Student: This site on a HAD family hydrolase mixes aromatic rings, acidic side chains and exposed backbone. How does a nanobody cover the greasy parts while satisfying the polar groups beside them?

The target sequence is: MIELISFDIDGTLEMGDPPGIITLDMVRHARQLGYLIGSCSDRPISVQTRLWDEQQIAVDFTVLKHRLEDVRSQFSATVYYHIGDTHADQYYAQQAGFHFIWAEAEDVRRHGPNFLQSLFQA

The starting nanobody is: EVQLVESGGGLVQPGRSLTLSCAASGFTVSTYSMGWYRQAPGKQRELVAAIEGGNTYDADSVKGRFTISRDNAKNSIYLQMNSLRPEDTALYYCAARRPGLDSKTYWGQGTQVTVSS

A model of the two together, with the target as the first chain:
Amino acid sequence: MIELISFDIDGTLEMGDPPGIITLDMVRHARQLGYLIGSCSDRPISVQTRLWDEQQIAVDFTVLKHRLEDVRSQFSATVYYHIGDTHADQYYAQQAGFHFIWAEAEDVRRHGPNFLQSLFQA
Amino acid sequence: EVQLVESGGGLVQPGRSLTLSCAASGFTVSTYSMGWYRQAPGKQRELVAAIEGGNTYDADSVKGRFTISRDNAKNSIYLQMNSLRPEDTALYYCAARRPGLDSKTYWGQGTQVTVSS
């Protein structure tokens, strides 16, 4: 019924350093479509919160990468995605039972949530 | 051009050790996120261990037995595999990720590890 998307920040979101391929408009669109969304990053929680506040995006969660499993226990979703750009992202997604998606156009197009797949044409 | 060449696989008895090597060219291993993956027949490829910056990550299935390491002078990463079990039998792959917008995964050809009596 409800799907959940966890985003890494650096290398994944356009506001990250380095910037990634997931734009803030895509995140706003996910919220409009009813996805549960939030960030999962090595940045401190206060930094993650400030970044979202600066963009005026209300998110459902902010967690450190090693705490991704807390999101799975806190939220009930039919599919849990984690989008990230490093093997650490893969590691924590694997540990937490999330579907991992590389923050790259081909992987998002092939394996991402449906709305994102349509936004990343080859 | 990015290249990753794995070596060190082979046939070993349960309880023995192996060291896998991955020699990298075309980039500097210390600036990438590096990982070892494995794929057993009929199973999905899974992350075994990763090293990025000063941090290492070990999958629960190998925690305490396998250790990833990096040698910047040789531009290589290693996987020390101790206390090998038959369920560790798989094709082992080295993988590299460059951070940023054009990031993608680079894969080696793989090296076979077979653990049997």

Tutor: Every structure and binding effect here comes from prediction rather than measurement. Numbering is sequential along each chain, not by an antibody scheme. At the start, binder Ser33, Tyr37, Ala50 and Ala95 surround target His87, while binder Leu47 and Tyr57 lie against target Tyr91. The binder's CDR3 loop reaches target Asp85, Trp102 and Glu104, as well as Gly20 and Ile21.

Student: What does Arg97Gly do in CDR3?

Tutor: Arg97 hydrogen-bonds to the backbone of target Asp85, rests against Asp85, His87 and Trp102, and forms a salt bridge with Glu104. Predicted affinity falls sharply, and the mutant cannot be placed reliably. Glycine probably supplies neither the reach nor the charge for this acidic patch.

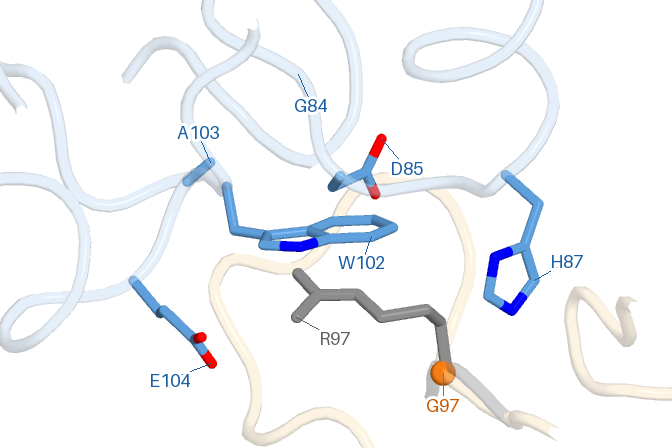
Arg97Gly overlaid on the earlier pose near target Asp85, Trp102 and Glu104, with the old side chain gray, the new orange and target residues blue. Dashes in these pictures mark polar contacts in a single prediction; the text follows the consensus of the predictions, so the two can differ.

Student: And Pro99Leu, in the same loop?

Tutor: Pro99 only grazes target Pro18 and Asp85. Predicted affinity is much lower, with no dependable binding geometry. Such light contacts don't explain the loss, though proline may help shape the loop.

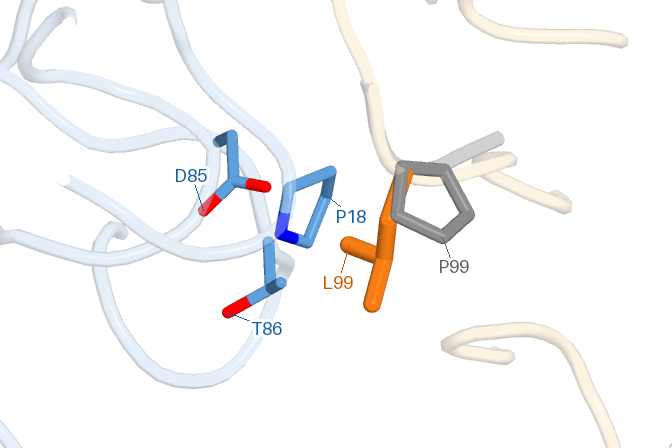
Pro99Leu beside target Pro18, Asp85 and Thr86.

Student: What about Ala95Tyr, at the base of CDR3?

Tutor: Ala95 hydrogen-bonds through its backbone to target His87. The edit is computed to be very unfavorable, and the pose becomes uncertain. A large ring probably crowds the space that the histidine occupies.

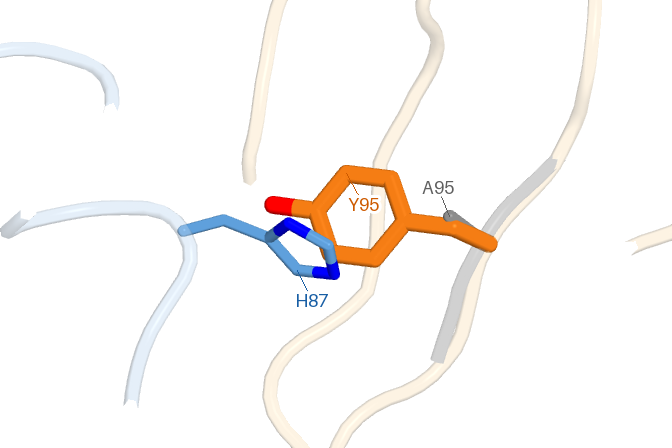
Ala95Tyr overlaid on the earlier pose at target His87.

Student: How does Ser33Asp/Thr105Asp fare?

Tutor: Ser33 in CDR1 touches target Thr86 and makes backbone-mediated hydrogen bonds with His87, while Thr105 in CDR3 brushes target Trp102 and Glu104. Predicted affinity decreases greatly, and no convincing complex emerges. The acidic site may repel the added carboxylates, but this mutant can't separate their effects.

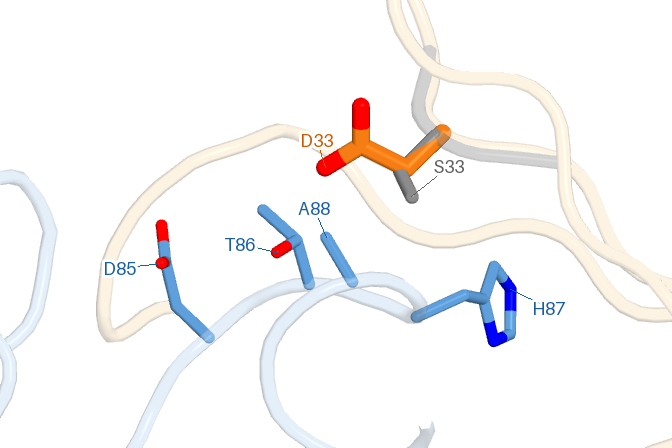
Ser33Asp overlaid on the earlier pose near target Asp85, Thr86 and His87.

Student: And Thr105Asp alone?

Tutor: It replaces the same light contact with target Trp102 and Glu104. Predicted affinity is lower than for the starting design, and the placement is again doubtful. Repulsion from Glu104 is plausible. The loss is milder than the pair's, suggesting that Ser33Asp carries its own cost.

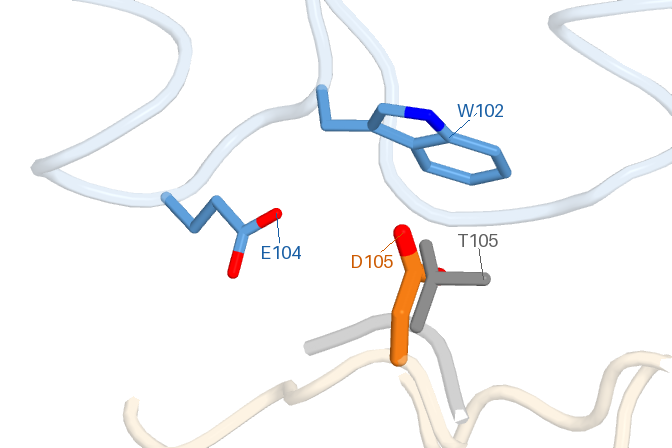
Thr105Asp beside target Trp102 and Glu104.

Student: What happens with Leu101Arg/Lys104Gln in CDR3?

Tutor: Leu101 lies against target Gly20 and Ile21, and Lys104 just reaches target Glu104. Predicted affinity is about unchanged, so the starting design remains the running best. Arg101 finds no lasting partner, while Gln104 keeps the faint contact. Either the leucine's packing is dispensable or the two edits offset each other.

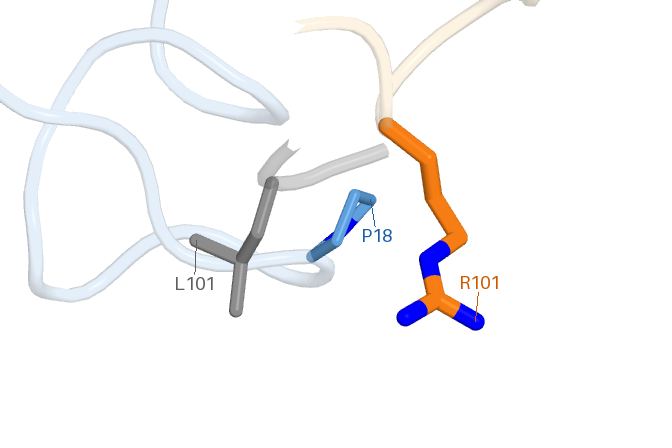
Leu101Arg near target Pro18, with the old binder overlaid on the new pose.

Student: What about Asp58Tyr/Leu101Pro?

Tutor: The backbone of Asp58 in CDR2 hydrogen-bonds to target Tyr91, and Leu101 covers target Gly20 and Ile21. Predicted affinity falls steeply, leaving no trustworthy pose. Proline might distort CDR3, or tyrosine might disturb CDR2; neither edit is isolated.

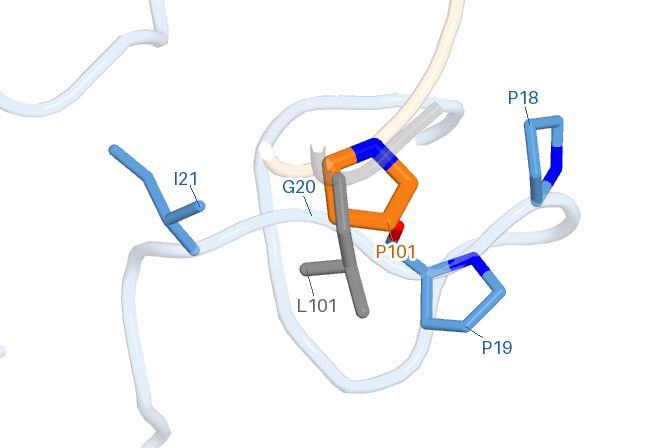
Leu101Pro beside target Pro18, Pro19, Gly20 and Ile21.

Student: And Ala59Gln/Pro99Asn?

Tutor: Ala59 in CDR2 skims target Tyr91 and Gln94, and Pro99 skims target Pro18 and Asp85. Predicted affinity decreases, and the binding arrangement is unclear. Losing proline's rigidity would fit Pro99Leu too, but the larger glutamine could also contribute.

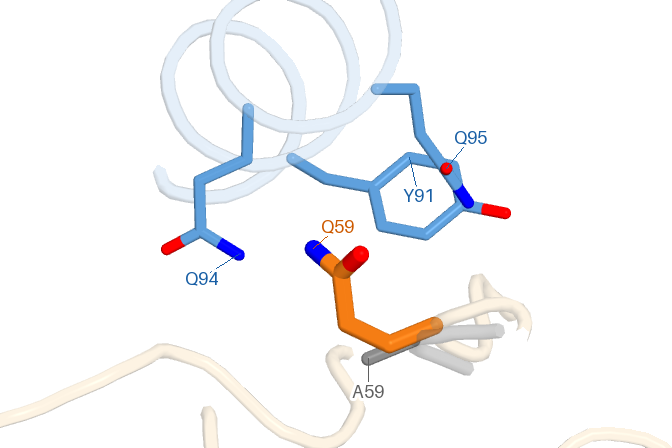
Ala59Gln beside target Tyr91, Gln94 and Gln95.

Student: What does Asp102Gly do?

Tutor: Binder Asp102, in CDR3, has no consistent contact with the target. Predicted affinity rises, and this mutant becomes the running best. Gly102 only brushes target Ile21, but binder Arg97 gains a hydrogen bond to the backbone of target Ala103, and binder Pro99 settles against target Thr86. Removing a negative charge near an acidic surface, or freeing the backbone, may let the loop sit better.

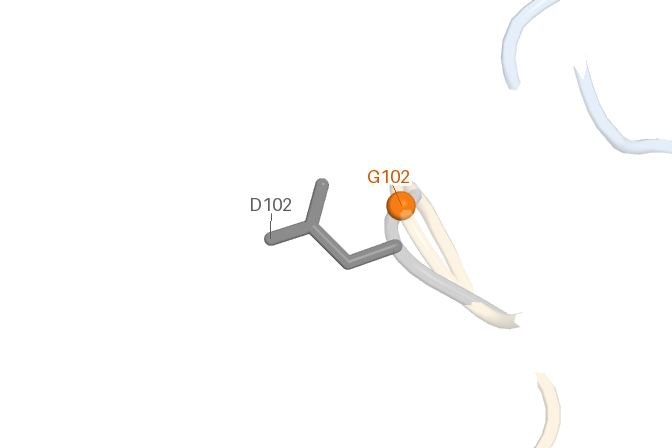
Asp102Gly, with no target residue close enough to be drawn.

Student: With Gly102 carried forward, how does Glu52Ile fare?

Tutor: Glu52 in CDR2 touches target Thr86 and hydrogen-bonds to the backbone of Ala88. Predicted affinity is far lower, without a reliable pose. Isoleucine's side chain cannot accept that hydrogen bond, so this seems to be a place where an acidic group is useful.

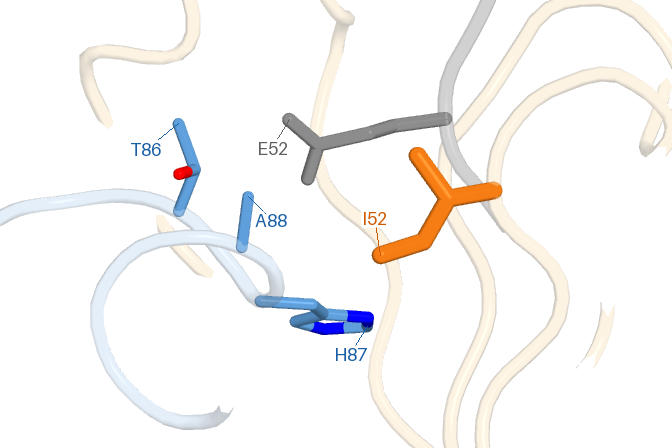
Glu52Ile beside target Thr86, His87 and Ala88.

Student: And Tyr57Glu, also in CDR2?

Tutor: Tyr57 lies across target Ala88, Tyr91 and Tyr92. The edit is computed to be strongly unfavorable, and the complex is poorly defined. A carboxylate is probably a poor substitute for a broad ring on this largely hydrophobic helix face.

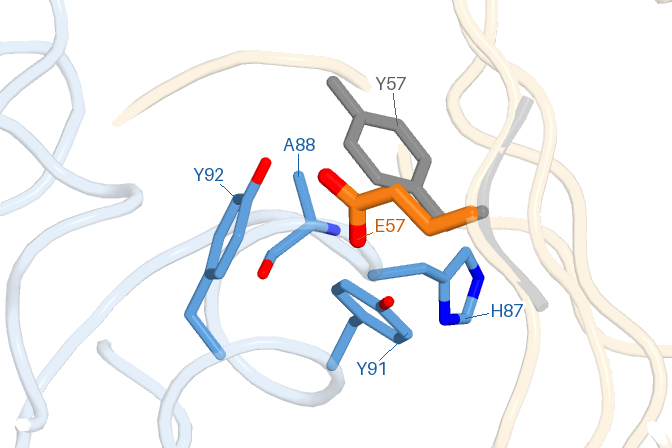
Tyr57Glu overlaid on the earlier pose near target Ala88, Tyr91 and Tyr92.

Student: What about Ala59Gly/Ala95Ile?

Tutor: Ala59 lightly touches target Tyr91 and Gln94, and the Ala95 backbone bonds to target His87. Predicted affinity decreases sharply, with no credible placement. Crowding at position 95 would agree with Ala95Tyr, although the glycine could equally be responsible.

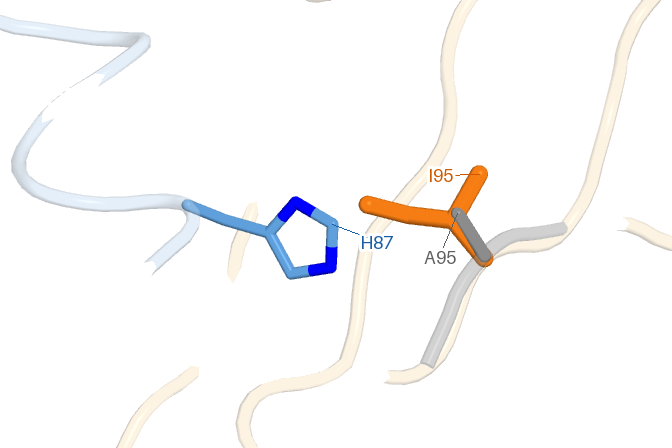
Ala95Ile overlaid on the earlier pose at target His87.

Student: How does Arg97Val compare with the running best?

Tutor: Arg97 now bonds to the backbones of target Asp85 and Ala103, lies against Asp85 and Trp102, and pairs with Glu104. Predicted affinity is much lower, and the pose is unresolved. As with glycine, the likely cause is losing a long, positive hydrogen-bond donor.

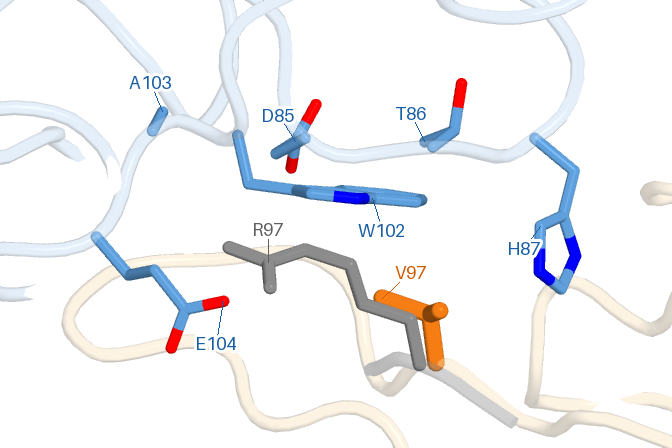
Arg97Val among target Asp85, Trp102, Ala103 and Glu104.

Student: What happens with Ser33Asn/Thr105Ile?

Tutor: Ser33 touches target Thr86 and bonds to His87, while Thr105 grazes target Trp102 and Glu104. Predicted affinity increases, and both edits join the running best. Asn33 keeps a backbone hydrogen bond to His87, and Ile105 packs against Trp102. Binder Glu52 also gains packing and a hydrogen bond with target His87. In exchange, binder Tyr57 leaves target Tyr92, and binder Asp58 and Ala95 lose their backbone bonds to the target. Hydrophobic contact with the tryptophan is a plausible benefit, but neither edit can be credited alone.

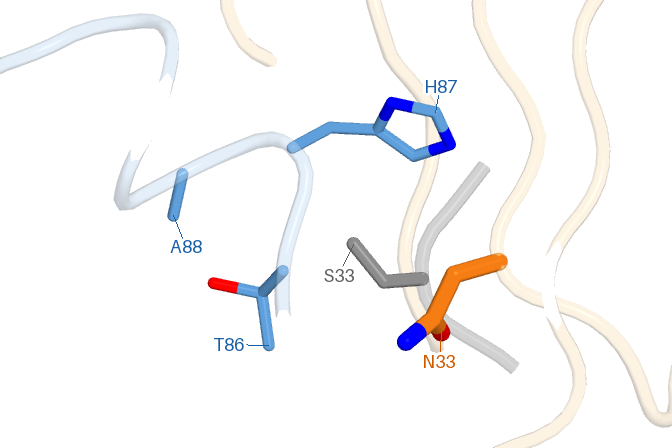
Ser33Asn beside target Thr86, His87 and Ala88.

Student: And Gly102Asp, restoring the original residue?

Tutor: Gly102 makes only glancing contact with target Ile21, Ala103 and Glu104. Predicted affinity falls greatly, even though Asp102 rests against Ile21 and hydrogen-bonds to the backbone of target Ala105. The added contacts don't explain that. A cost in charge or loop strain would fit the edits in both directions.

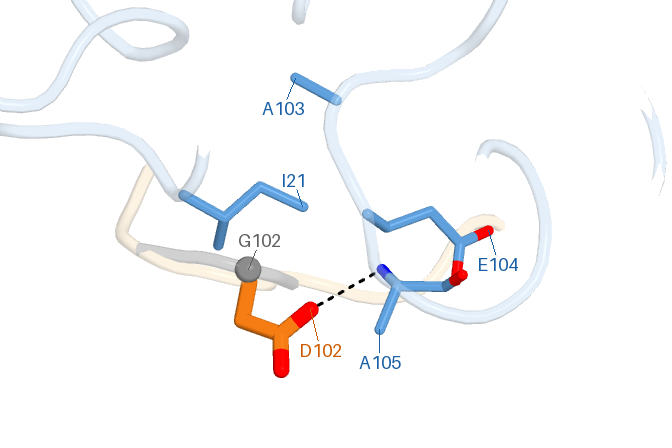
Gly102Asp near target Ile21, Ala103, Glu104 and Ala105.

Student: What does Ala59Gly do by itself?

Tutor: Ala59 sits at the fringe of target Tyr91 and Gln94. The edit is computed to be highly unfavorable. Gly59 has no persistent target contact, and binder Lys63 loses its hydrogen bond to target Tyr91. Glycine may loosen this stretch of the binder. It also means that the loss with Ala59Gly/Ala95Ile can't simply be assigned to isoleucine.

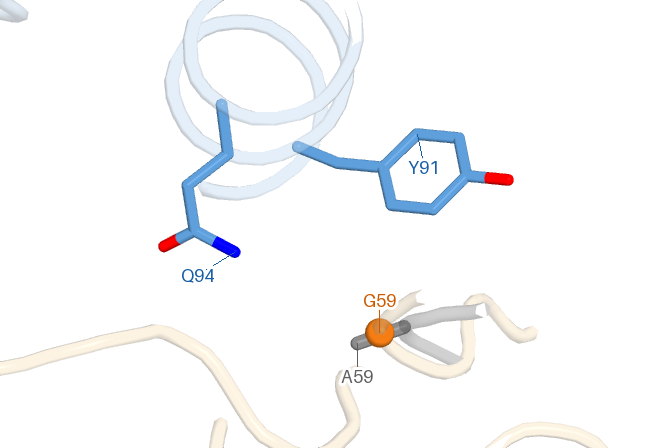
Ala59Gly beside target Tyr91 and Gln94.

Student: What about Asn33Tyr/Gly35His in CDR1?

Tutor: Asn33 bonds through its backbone to target His87, which Gly35 just reaches. Predicted affinity is far lower, and no clear binding mode appears. Two added rings probably overfill the space around the histidine, though either might suffice.

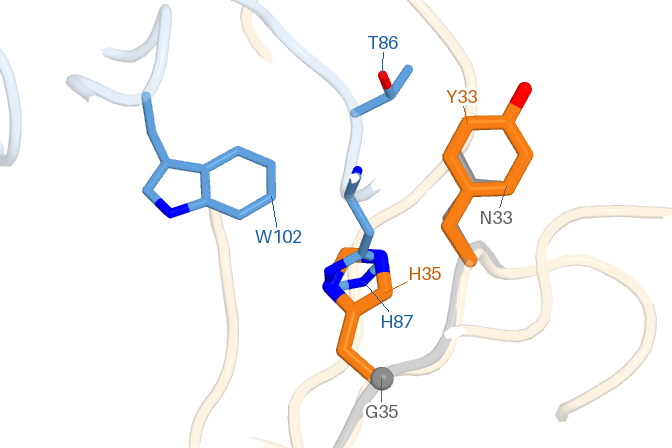
Asn33Tyr/Gly35His overlaid on the earlier pose near target Thr86, His87 and Trp102.

Student: And Asn33Asp?

Tutor: The contact beforehand is that same backbone bond to target His87. Predicted affinity decreases steeply, and the mutant lacks a convincing pose. Aspartate is about the size of asparagine, so charge is the likelier problem, perhaps because target Asp85 and binder Glu52 are nearby.

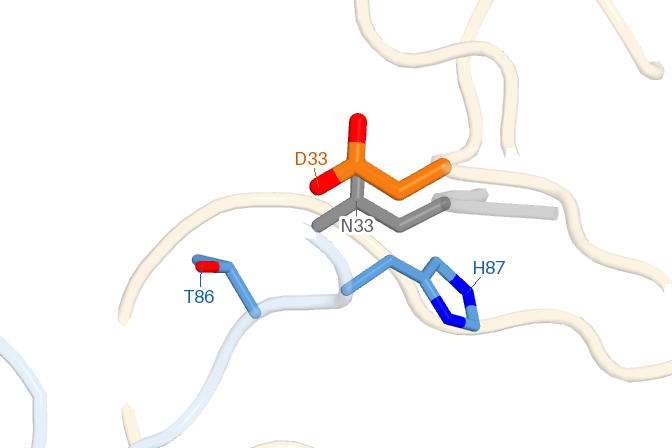
Asn33Asp beside target Thr86 and His87.

Student: How does Leu101Phe fare?

Tutor: Leu101 rests on target Gly20 and Ile21. Predicted affinity is higher, making this the running best. Phe101 keeps both contacts and adds target Pro19, so its flat ring probably covers the loop more fully. Given the neutral Leu101Arg/Lys104Gln result, this patch looks helpful rather than essential.

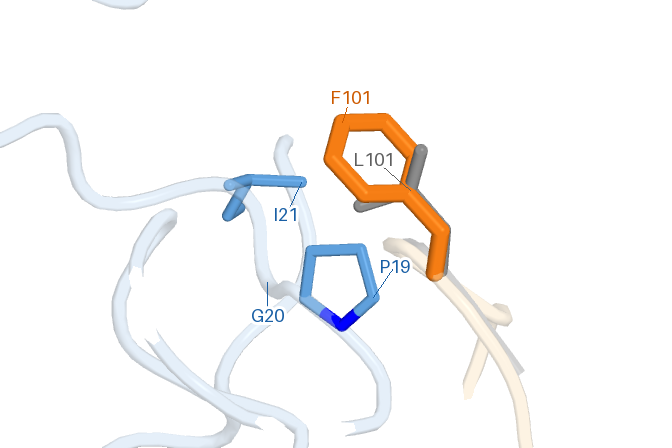
Leu101Phe beside target Pro19, Gly20 and Ile21.

Student: Which design is best overall?

Tutor: It is Ser33Asn/Leu101Phe/Asp102Gly/Thr105Ile, with a confidently modelled interface and much higher predicted affinity than the start.

Its sequence is: EVQLVESGGGLVQPGRSLTLSCAASGFTVSTYNMGWYRQAPGKQRELVAAIEGGNTYDADSVKGRFTISRDNAKNSIYLQMNSLRPEDTALYYCAARRPGFGSKIYWGQGTQVTVSS

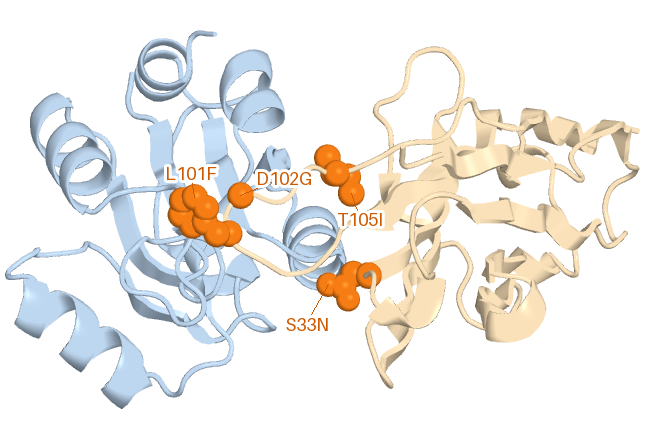
The whole final complex, with the target pale blue, the binder pale orange and side chains that differ from the start as orange spheres.

Student: So what does this target want from a binder?

Tutor: The predictions favor a close fit around target His87, supplied by binder Asn33, Tyr37, Ala50 and Glu52, with the glutamate accepting hydrogen bonds from the target's backbone. Binder Leu47 and the aromatic Tyr57 cover the helix at target Tyr91, and the long, positive Arg97 reaches the backbones of target Asp85 and Ala103. The roles of Tyr37, Leu47 and Ala50 rest on contacts alone, since none is edited.

In CDR3, the predictions favor an aromatic ring at 101 and glycine at 102, and they favor a hydrophobic Ile105 when it accompanies the neutral Asn33. They also support keeping binder Ala59 and Pro99 despite their slight contacts. They argue against aspartate at binder positions 33, 102 and 105, against bulky rings crowded around target His87, and against giving up the side chains of binder Glu52, Tyr57 or Arg97.